User: The target is a DUF4443 domain-containing protein from Archaea. Where does this 63-residue minibinder sit on it?

Target: MPKAKGPLPRFSEIHIQLTLDLISKHRRIGRQQLANKLGIGEGSVRTILDHLKERGLITSSRGGHALTEKGKSFLREPREFVSVDAGDLTVGKANVATVVRGAADRVKRGIEQRDEAIKVGANGATVLVFKGGRLRLPGGFAKIKKEVSETLIKALAPQEGDVVIIGAGKDLLTAEAGARAAARTLSRQA

Starting binder: DILRVYIYLQSHEKPEEGIAAYEKVKAAHEEGKLSEETRREWERNREYLEELVEDAKRRLRRR

Here is the predicted structure of the unmutated complex.
Amino acid sequence: MPKAKGPLPRFSEIHIQLTLDLISKHRRIGRQQLANKLGIGEGSVRTILDHLKERGLITSSRGGHALTEKGKSFLREPREFVSVDAGDLTVGKANVATVVRGAADRVKRGIEQRDEAIKVGANGATVLVFKGGRLRLPGGFAKIKKEVSETLIKALAPQEGDVVIIGAGKDLLTAEAGARAAARTLSRQA
Amino acid sequence: DILRVYIYLQSHEKPEEGIAAYEKVKAAHEEGKLSEETRREWERNREYLEELVEDAKRRLRRR
């Protein structure tokens, strides 16, 4: 992968994923709209877009950007961390989710996960258990809106006994860090 | 609703909004103004929500 030149804000795989996803969903999304949705400056968006063109993942035209077949293939690959629309399940501008396989019986109230996410700079983490074909808060707290649950299930494909963790933060990097820290509390190597 | 109370009480940025939301639901419960579904969720989860309120208050005092 070619390296960018000059002053370049750091961006990660999660920014690339979200950029490609937005281009795939919004036929002619522009730099200003991308900057708003990604929570970064237009200069950083331009740098990301240049990198994506250099990698052959997108093409540019008068009306915007489109995914190449390579870009579509890249977007279809499974990811450990996925930017999600968490609705009212979190408090934070950016939300990144992950799945911890088979961890449902190790979840208590979710406070340990929230605390670890806060320690690394996130606003917190929401913990959901997948049981009976549904995402549930620990202990059977309040019902989750059907639309949000279905969106998360589609994006993450959890199986019975899995745990979904949503890290929330001021930006995608912080949200991802929170999700990662929270997920580590549920690792099998307890 | 109970979800809102839970989520804000857990958050680093907005625990005071969680406390305010808790007190609003508590008052509505005492006045008999909650829907039947919300009342059942409140009664099932009240003790834990109170623990979260105390946790949020402790975090605010450290600021």

Reply: The site includes the target's loop around Leu89 and Val91, a stretch from Arg109 into the helix bearing Arg114 and Ile118, the strand beginning at Asn123, and the loop around Phe141. The binder meets it with helix 1, the following loop and helix 3. All structures and binding changes here are computed predictions, not laboratory measurements.

User: Is binding to the target enhanced by the L52V variant?

Reply: No, it is predicted to be diminished. Leu52, in binder helix 3, rests against the target's Ile111. Valine is shorter and less suited to a helix, which may weaken that packing, but the variant has no reliable pose to confirm it. The starting design remains the running best.

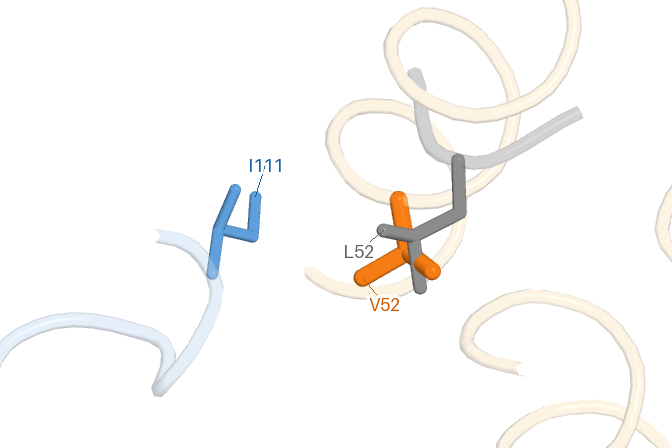
L52V beside the target's Ile111, with the old side chain gray, the new one orange and the target's residues blue. In every panel, a dashed line is a polar contact in that particular model; a bond that most other predictions lack is treated as absent in the text.

User: Thinking about I7M/E41F for the binder. Worth it?

Reply: Probably not; binding is predicted to fall sharply. Ile7 in helix 1 packs against the target's Leu89 and Thr90, while Glu41 in helix 3 touches its Ala142. The new shapes may fit poorly, but the complex is too uncertain to blame either replacement.

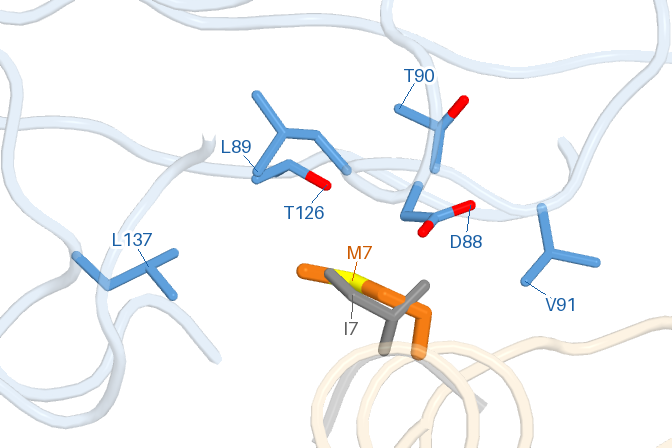
I7M with the target's Asp88 through Val91, Thr126 and Leu137.

User: What does Y6E/Y48D do to the binder's affinity?

Reply: It greatly lowers predicted affinity. The two tyrosines, in helices 1 and 3, each contact the target's Phe141 and hydrogen-bond to its Arg109 backbone. Smaller, charged side chains probably cover that surface poorly, though no dependable pose emerges.

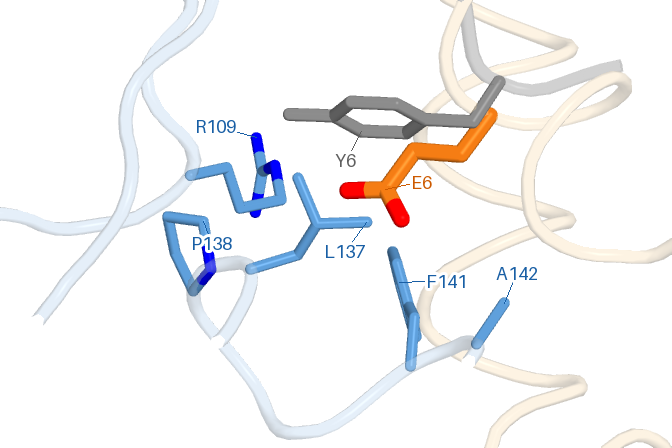
Y6E with the target's Arg109, Leu137, Pro138, Phe141 and Ala142.

User: For N45M, which way does binding move?

Reply: Neither way, by prediction. Asn45 in helix 3 lies against the target's Phe141, and methionine does the same. The greasier side chain finds no additional partner, and the running best stands.

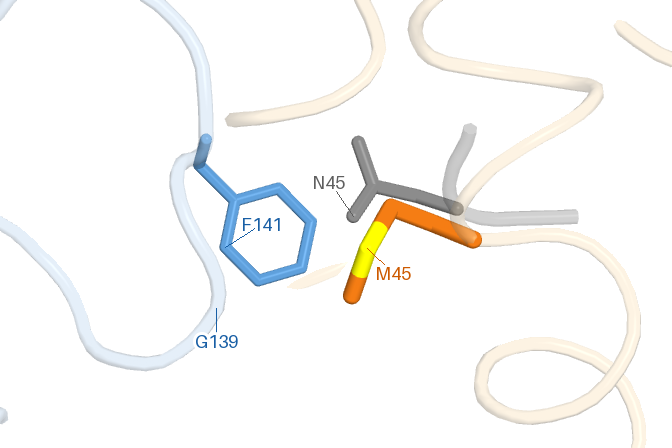
N45M beside the target's Gly139 and Phe141.

User: Is binding enhanced by H12S/Y48V?

Reply: No, predicted binding is essentially unaltered. Like histidine, Ser12 in the binder's loop touches the target's Ile118 and bonds with its Asn123. Val48 still meets the target's Arg109 but loses the hydrogen bond, and trades Phe141 for Gly139. New contacts, including binder Arg44 against target Phe141, may offset the losses. Neither replacement is kept in this round.

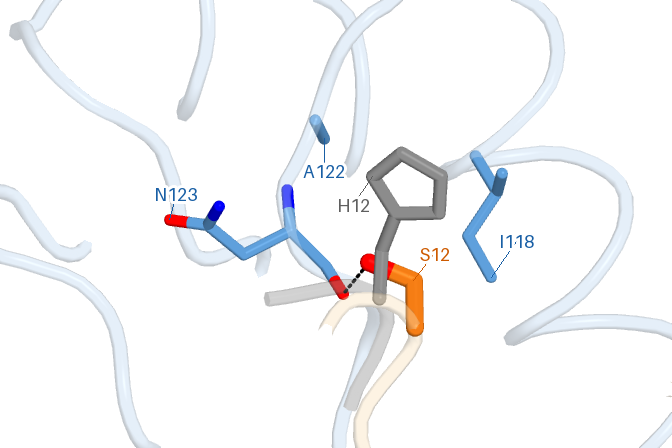
H12S with the target's Ile118, Ala122 and Asn123.

User: Would E41M/R59K be worth making?

Reply: Probably not; a large drop in binding is predicted. In helix 3, Glu41 touches the target's Ala142, and Arg59 sits near its similarly charged Arg114. Methionine removes a negative charge while lysine keeps a positive one. With no trustworthy pose, the contacts leave the drop unexplained.

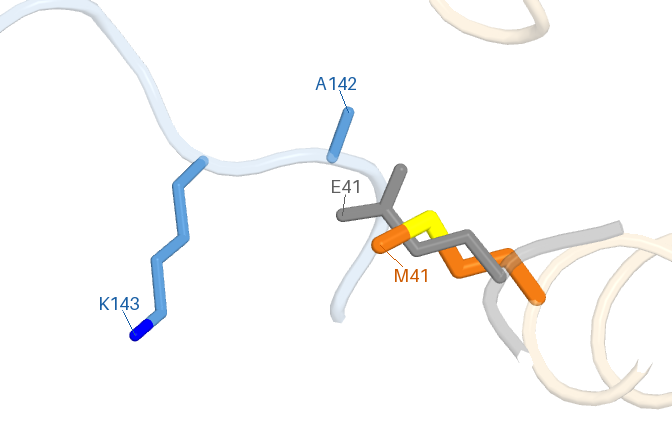
E41M beside the target's Ala142 and Lys143.

User: What does S11A do to affinity?

Reply: It raises predicted affinity, making this the running best. Ser11, in the loop after helix 1, touches the target's Val91. Alanine instead nestles against the target's Thr126 and forms a backbone-to-backbone hydrogen bond with Ala125. Losing the hydroxyl plausibly lets the loop settle against that strand.

The binder's Arg4 also gains hydrogen bonds to the target backbone at Asp88 and Thr90, as does Gln10 at Arg109. Binder His12 gives up its contact with the target's Ile118 and its bonds to Asn123.

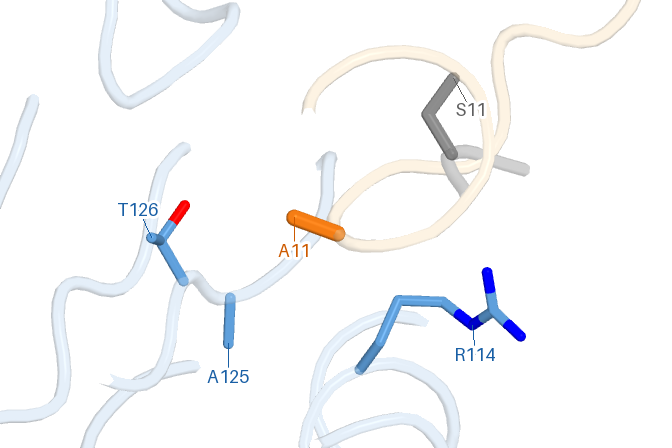
S11A with the target's Arg114, Ala125 and Thr126, the old binder laid onto the new pose.

User: For A11R/R59A, indicate the direction of any change in binding.

Reply: Steeply downward, by prediction. Arginine is probably too bulky for Ala11's place against the target's Ala125 and Thr126. However, the variant cannot be placed reliably, and shortening binder Arg59 beside the target's Arg114 may contribute.

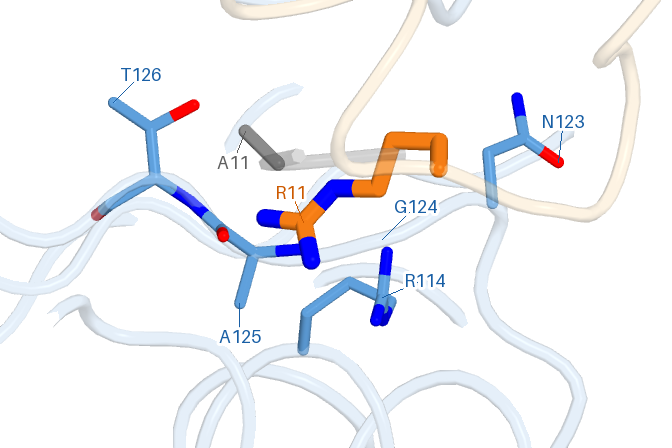
A11R laid onto the earlier design's pose, with the target's Arg114 and Asn123 through Thr126.

User: Does Q10N/H12S enhance binding?

Reply: Yes, predicted binding is enhanced, and both replacements join S11A in the running best. Asn10, ending helix 1, keeps glutamine's hydrogen bonds with the target's Arg109 and Arg114 but leaves Ile111. Ser12 touches only the target's Val91, where histidine also reaches Thr90, Asn123 and Gly124.

Next door, binder Glu13 gains packing and hydrogen bonds with the target's Asn123, including one between backbones. The smaller pair may let the loop align with the strand, outweighing losses such as the salt bridge from binder Glu37 to target Lys143.

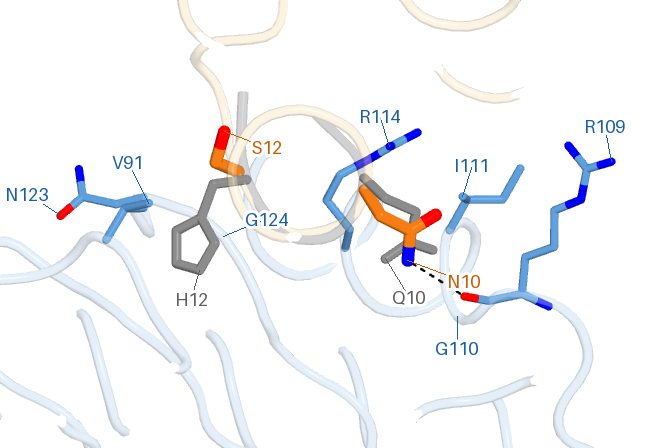
Q10N/H12S with the target's Val91, Arg109, Ile111, Arg114 and Asn123.

User: Thinking about Y8M/N10H. Worth it?

Reply: Probably not; binding is expected to fall a long way. Tyr8 in helix 1 leans on the target's Val91, whereas methionine finds no lasting partner. His10 keeps asparagine's hydrogen bonds and adds the target's Gly110, but binder Ala11 loses its hold on Ala125 and Thr126. The pair may be dislodging the loop.

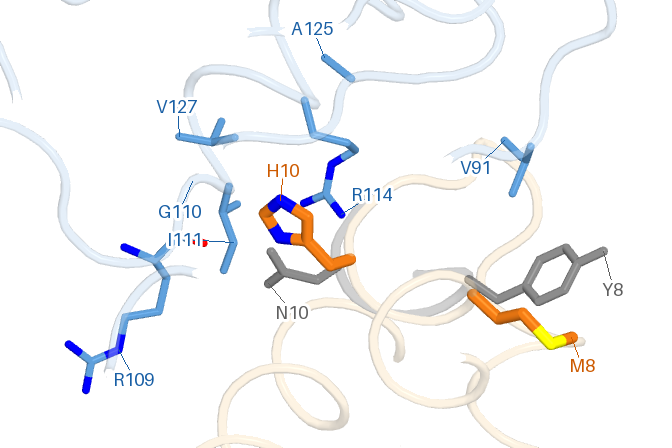
Y8M/N10H with the target's Val91, Arg109, Gly110, Arg114 and Ala125.

User: How does S12N/R59W affect affinity?

Reply: It lowers predicted affinity severely. Binder position 12 moves from the target's Val91 to Ile118 and Asn123, and position 59 from Arg114 to Ile118. The binder's Leu3 and Arg4 lose contacts with the target's Leu89 and Asp88, and binder Asp55 approaches the like-charged target Asp115. The new contacts seem to come at helix 1's expense.

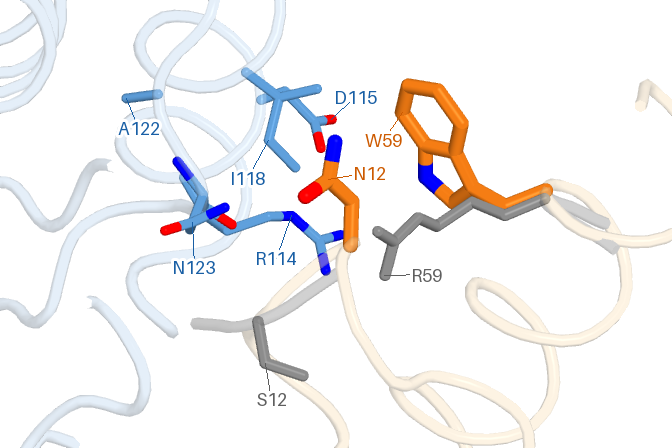
S12N/R59W with the target's Arg114, Asp115, Ile118 and Asn123, the old binder laid onto the new pose.

User: In which direction does I7L take binding?

Reply: Downward: modelled binding deteriorates. Leucine keeps the contact with the target's Leu89 but swaps Thr90 for Thr126, and the binder's Arg4, Tyr8 and Ala11 each lose packing. The two side chains are the same size, so isoleucine's branching probably matters for seating helix 1.

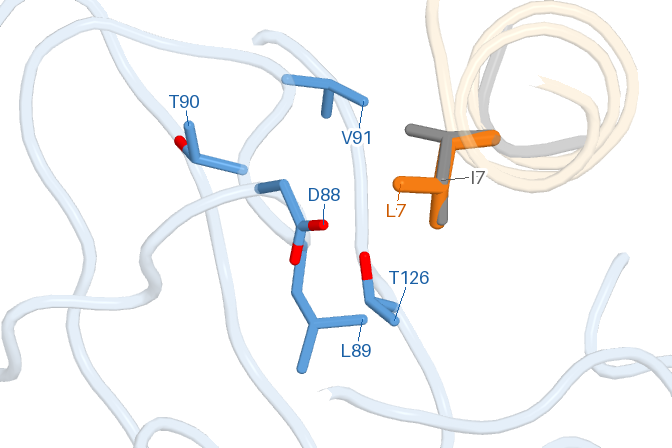
I7L with the target's Asp88 through Val91 and Thr126.

User: Is binding enhanced by Y8F?

Reply: No, it is predicted to be essentially unaltered. Either ring rests on the target's Val91, suggesting that the hydroxyl adds little. The running best keeps tyrosine.

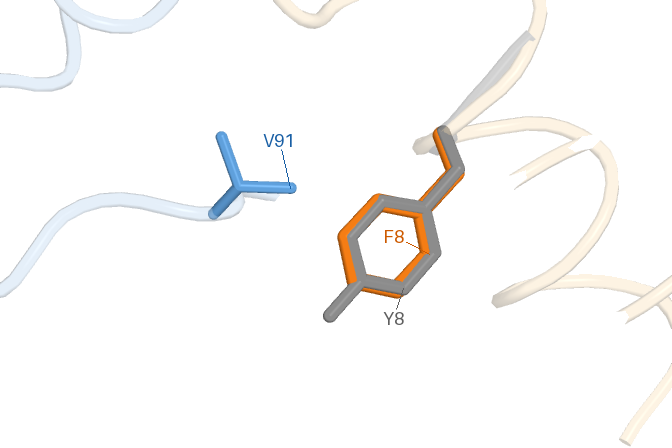
Y8F beside the target's Val91.

User: Is L49E/R59Q worth a round?

Reply: Probably not; a heavy loss of binding is predicted. Leu49 in helix 3 packs against the target's Phe141, a contact that charged glutamate does not maintain. Gln59 hydrogen-bonds to the target's Arg114, but binder Asp55 loses its salt bridge there, and binder Asn10 loses both its hydrogen bonds to the target. Either replacement could be responsible.

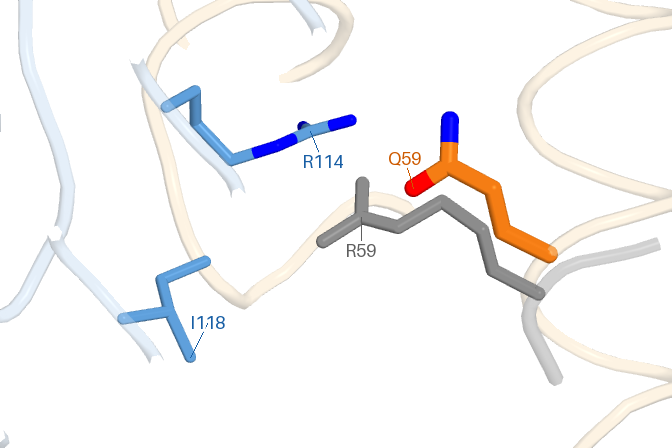
R59Q with the target's Arg114 and Ile118.

User: What does E13N/Y48Q do to affinity?

Reply: It raises computed affinity, and both replacements enter the running best. In the loop, Asn13 keeps glutamate's packing against the target's Ile118 and Asn123 and the backbone pairing, while dropping another hydrogen bond to Asn123. Gln48 stays on the target's Phe141 but leaves Arg109. No contact is gained, so the contacts do not explain the improvement.

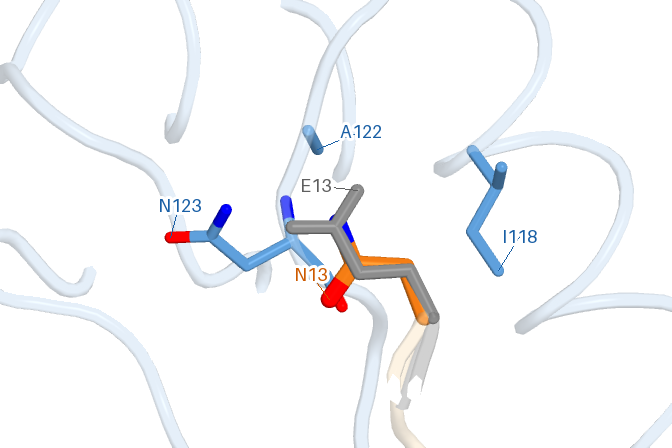
E13N with the target's Ile118, Ala122 and Asn123.

User: For Q48V, indicate the direction of any change.

Reply: No change in binding is predicted. Valine touches the target's Phe141 as glutamine does, suggesting a fairly tolerant position. Glutamine stays.

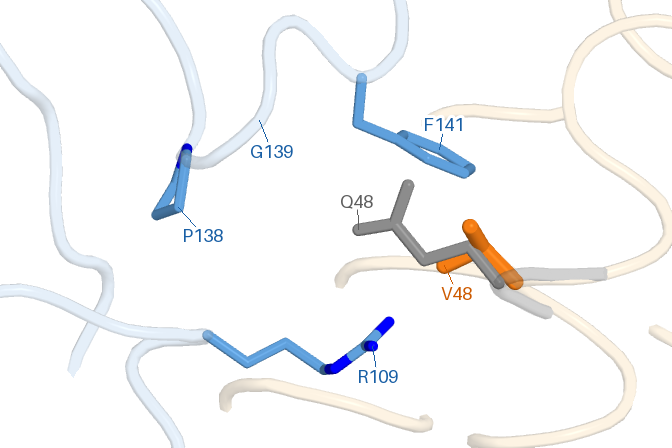
Q48V with the target's Arg109, Pro138, Gly139 and Phe141.

User: Does N13D enhance binding?

Reply: No, modelled binding is about the same. Aspartate preserves asparagine's contacts with the target's Ile118 and Asn123 and adds a hydrogen bond to the latter. The backbone pairing may matter more than that extra bond. Asparagine stays.

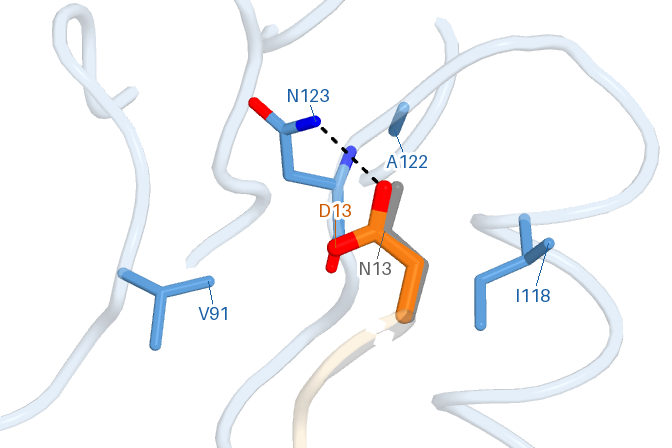
N13D with the target's Val91, Ile118, Ala122 and Asn123.

User: Which design is best overall?

Reply: The one carrying Q10N/S11A/H12S/E13N/Y48Q. It is predicted to bind far better than the start, with a confidently modelled interface.

Final binder: DILRVYIYLNASNKPEEGIAAYEKVKAAHEEGKLSEETRREWERNREQLEELVEDAKRRLRRR

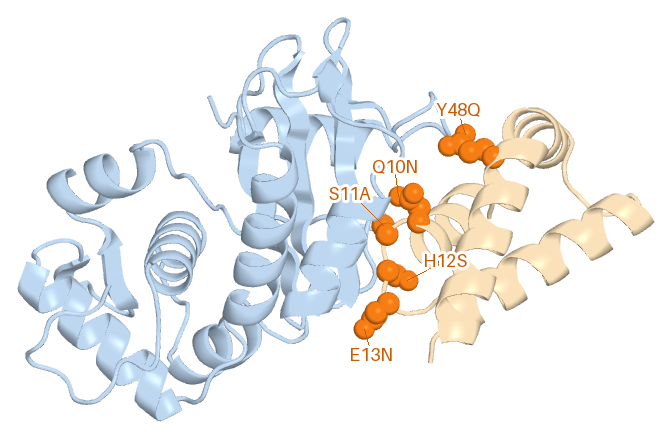
The whole final complex, with the target pale blue, the binder pale orange and side chains that differ from the start as orange spheres.

User: What does this target want from a binder?

Reply: The predictions favor a loop whose backbone pairs with the target's strand, through binder Ala11 at Ala125 and binder Asn13 at Asn123. Alanine at 11 is the only replacement shown to help alone. Asn10 with Ser12, and Asn13 with Gln48, are favored as pairs, with aspartate at 13 or valine at 48 doing about as well.

They also favor hydrophobic packing around that loop: isoleucine at 7 against the target's Leu89 and Thr90, a ring at 8 against its Val91, and leucine over valine at 52. The binder's Tyr6 and Leu49 cover the target's Phe141, while its acidic Glu51 and Asp55 pair with the target's Arg109 and Arg114.

The predictions discourage leucine at 7 and, on evidence from paired replacements only, bulk at 11 or acids at 6, 48 and 49. Binder Arg59 deserves caution despite its like-charged neighbor: every variant replacing it is predicted to bind far worse, though each also carries a second replacement.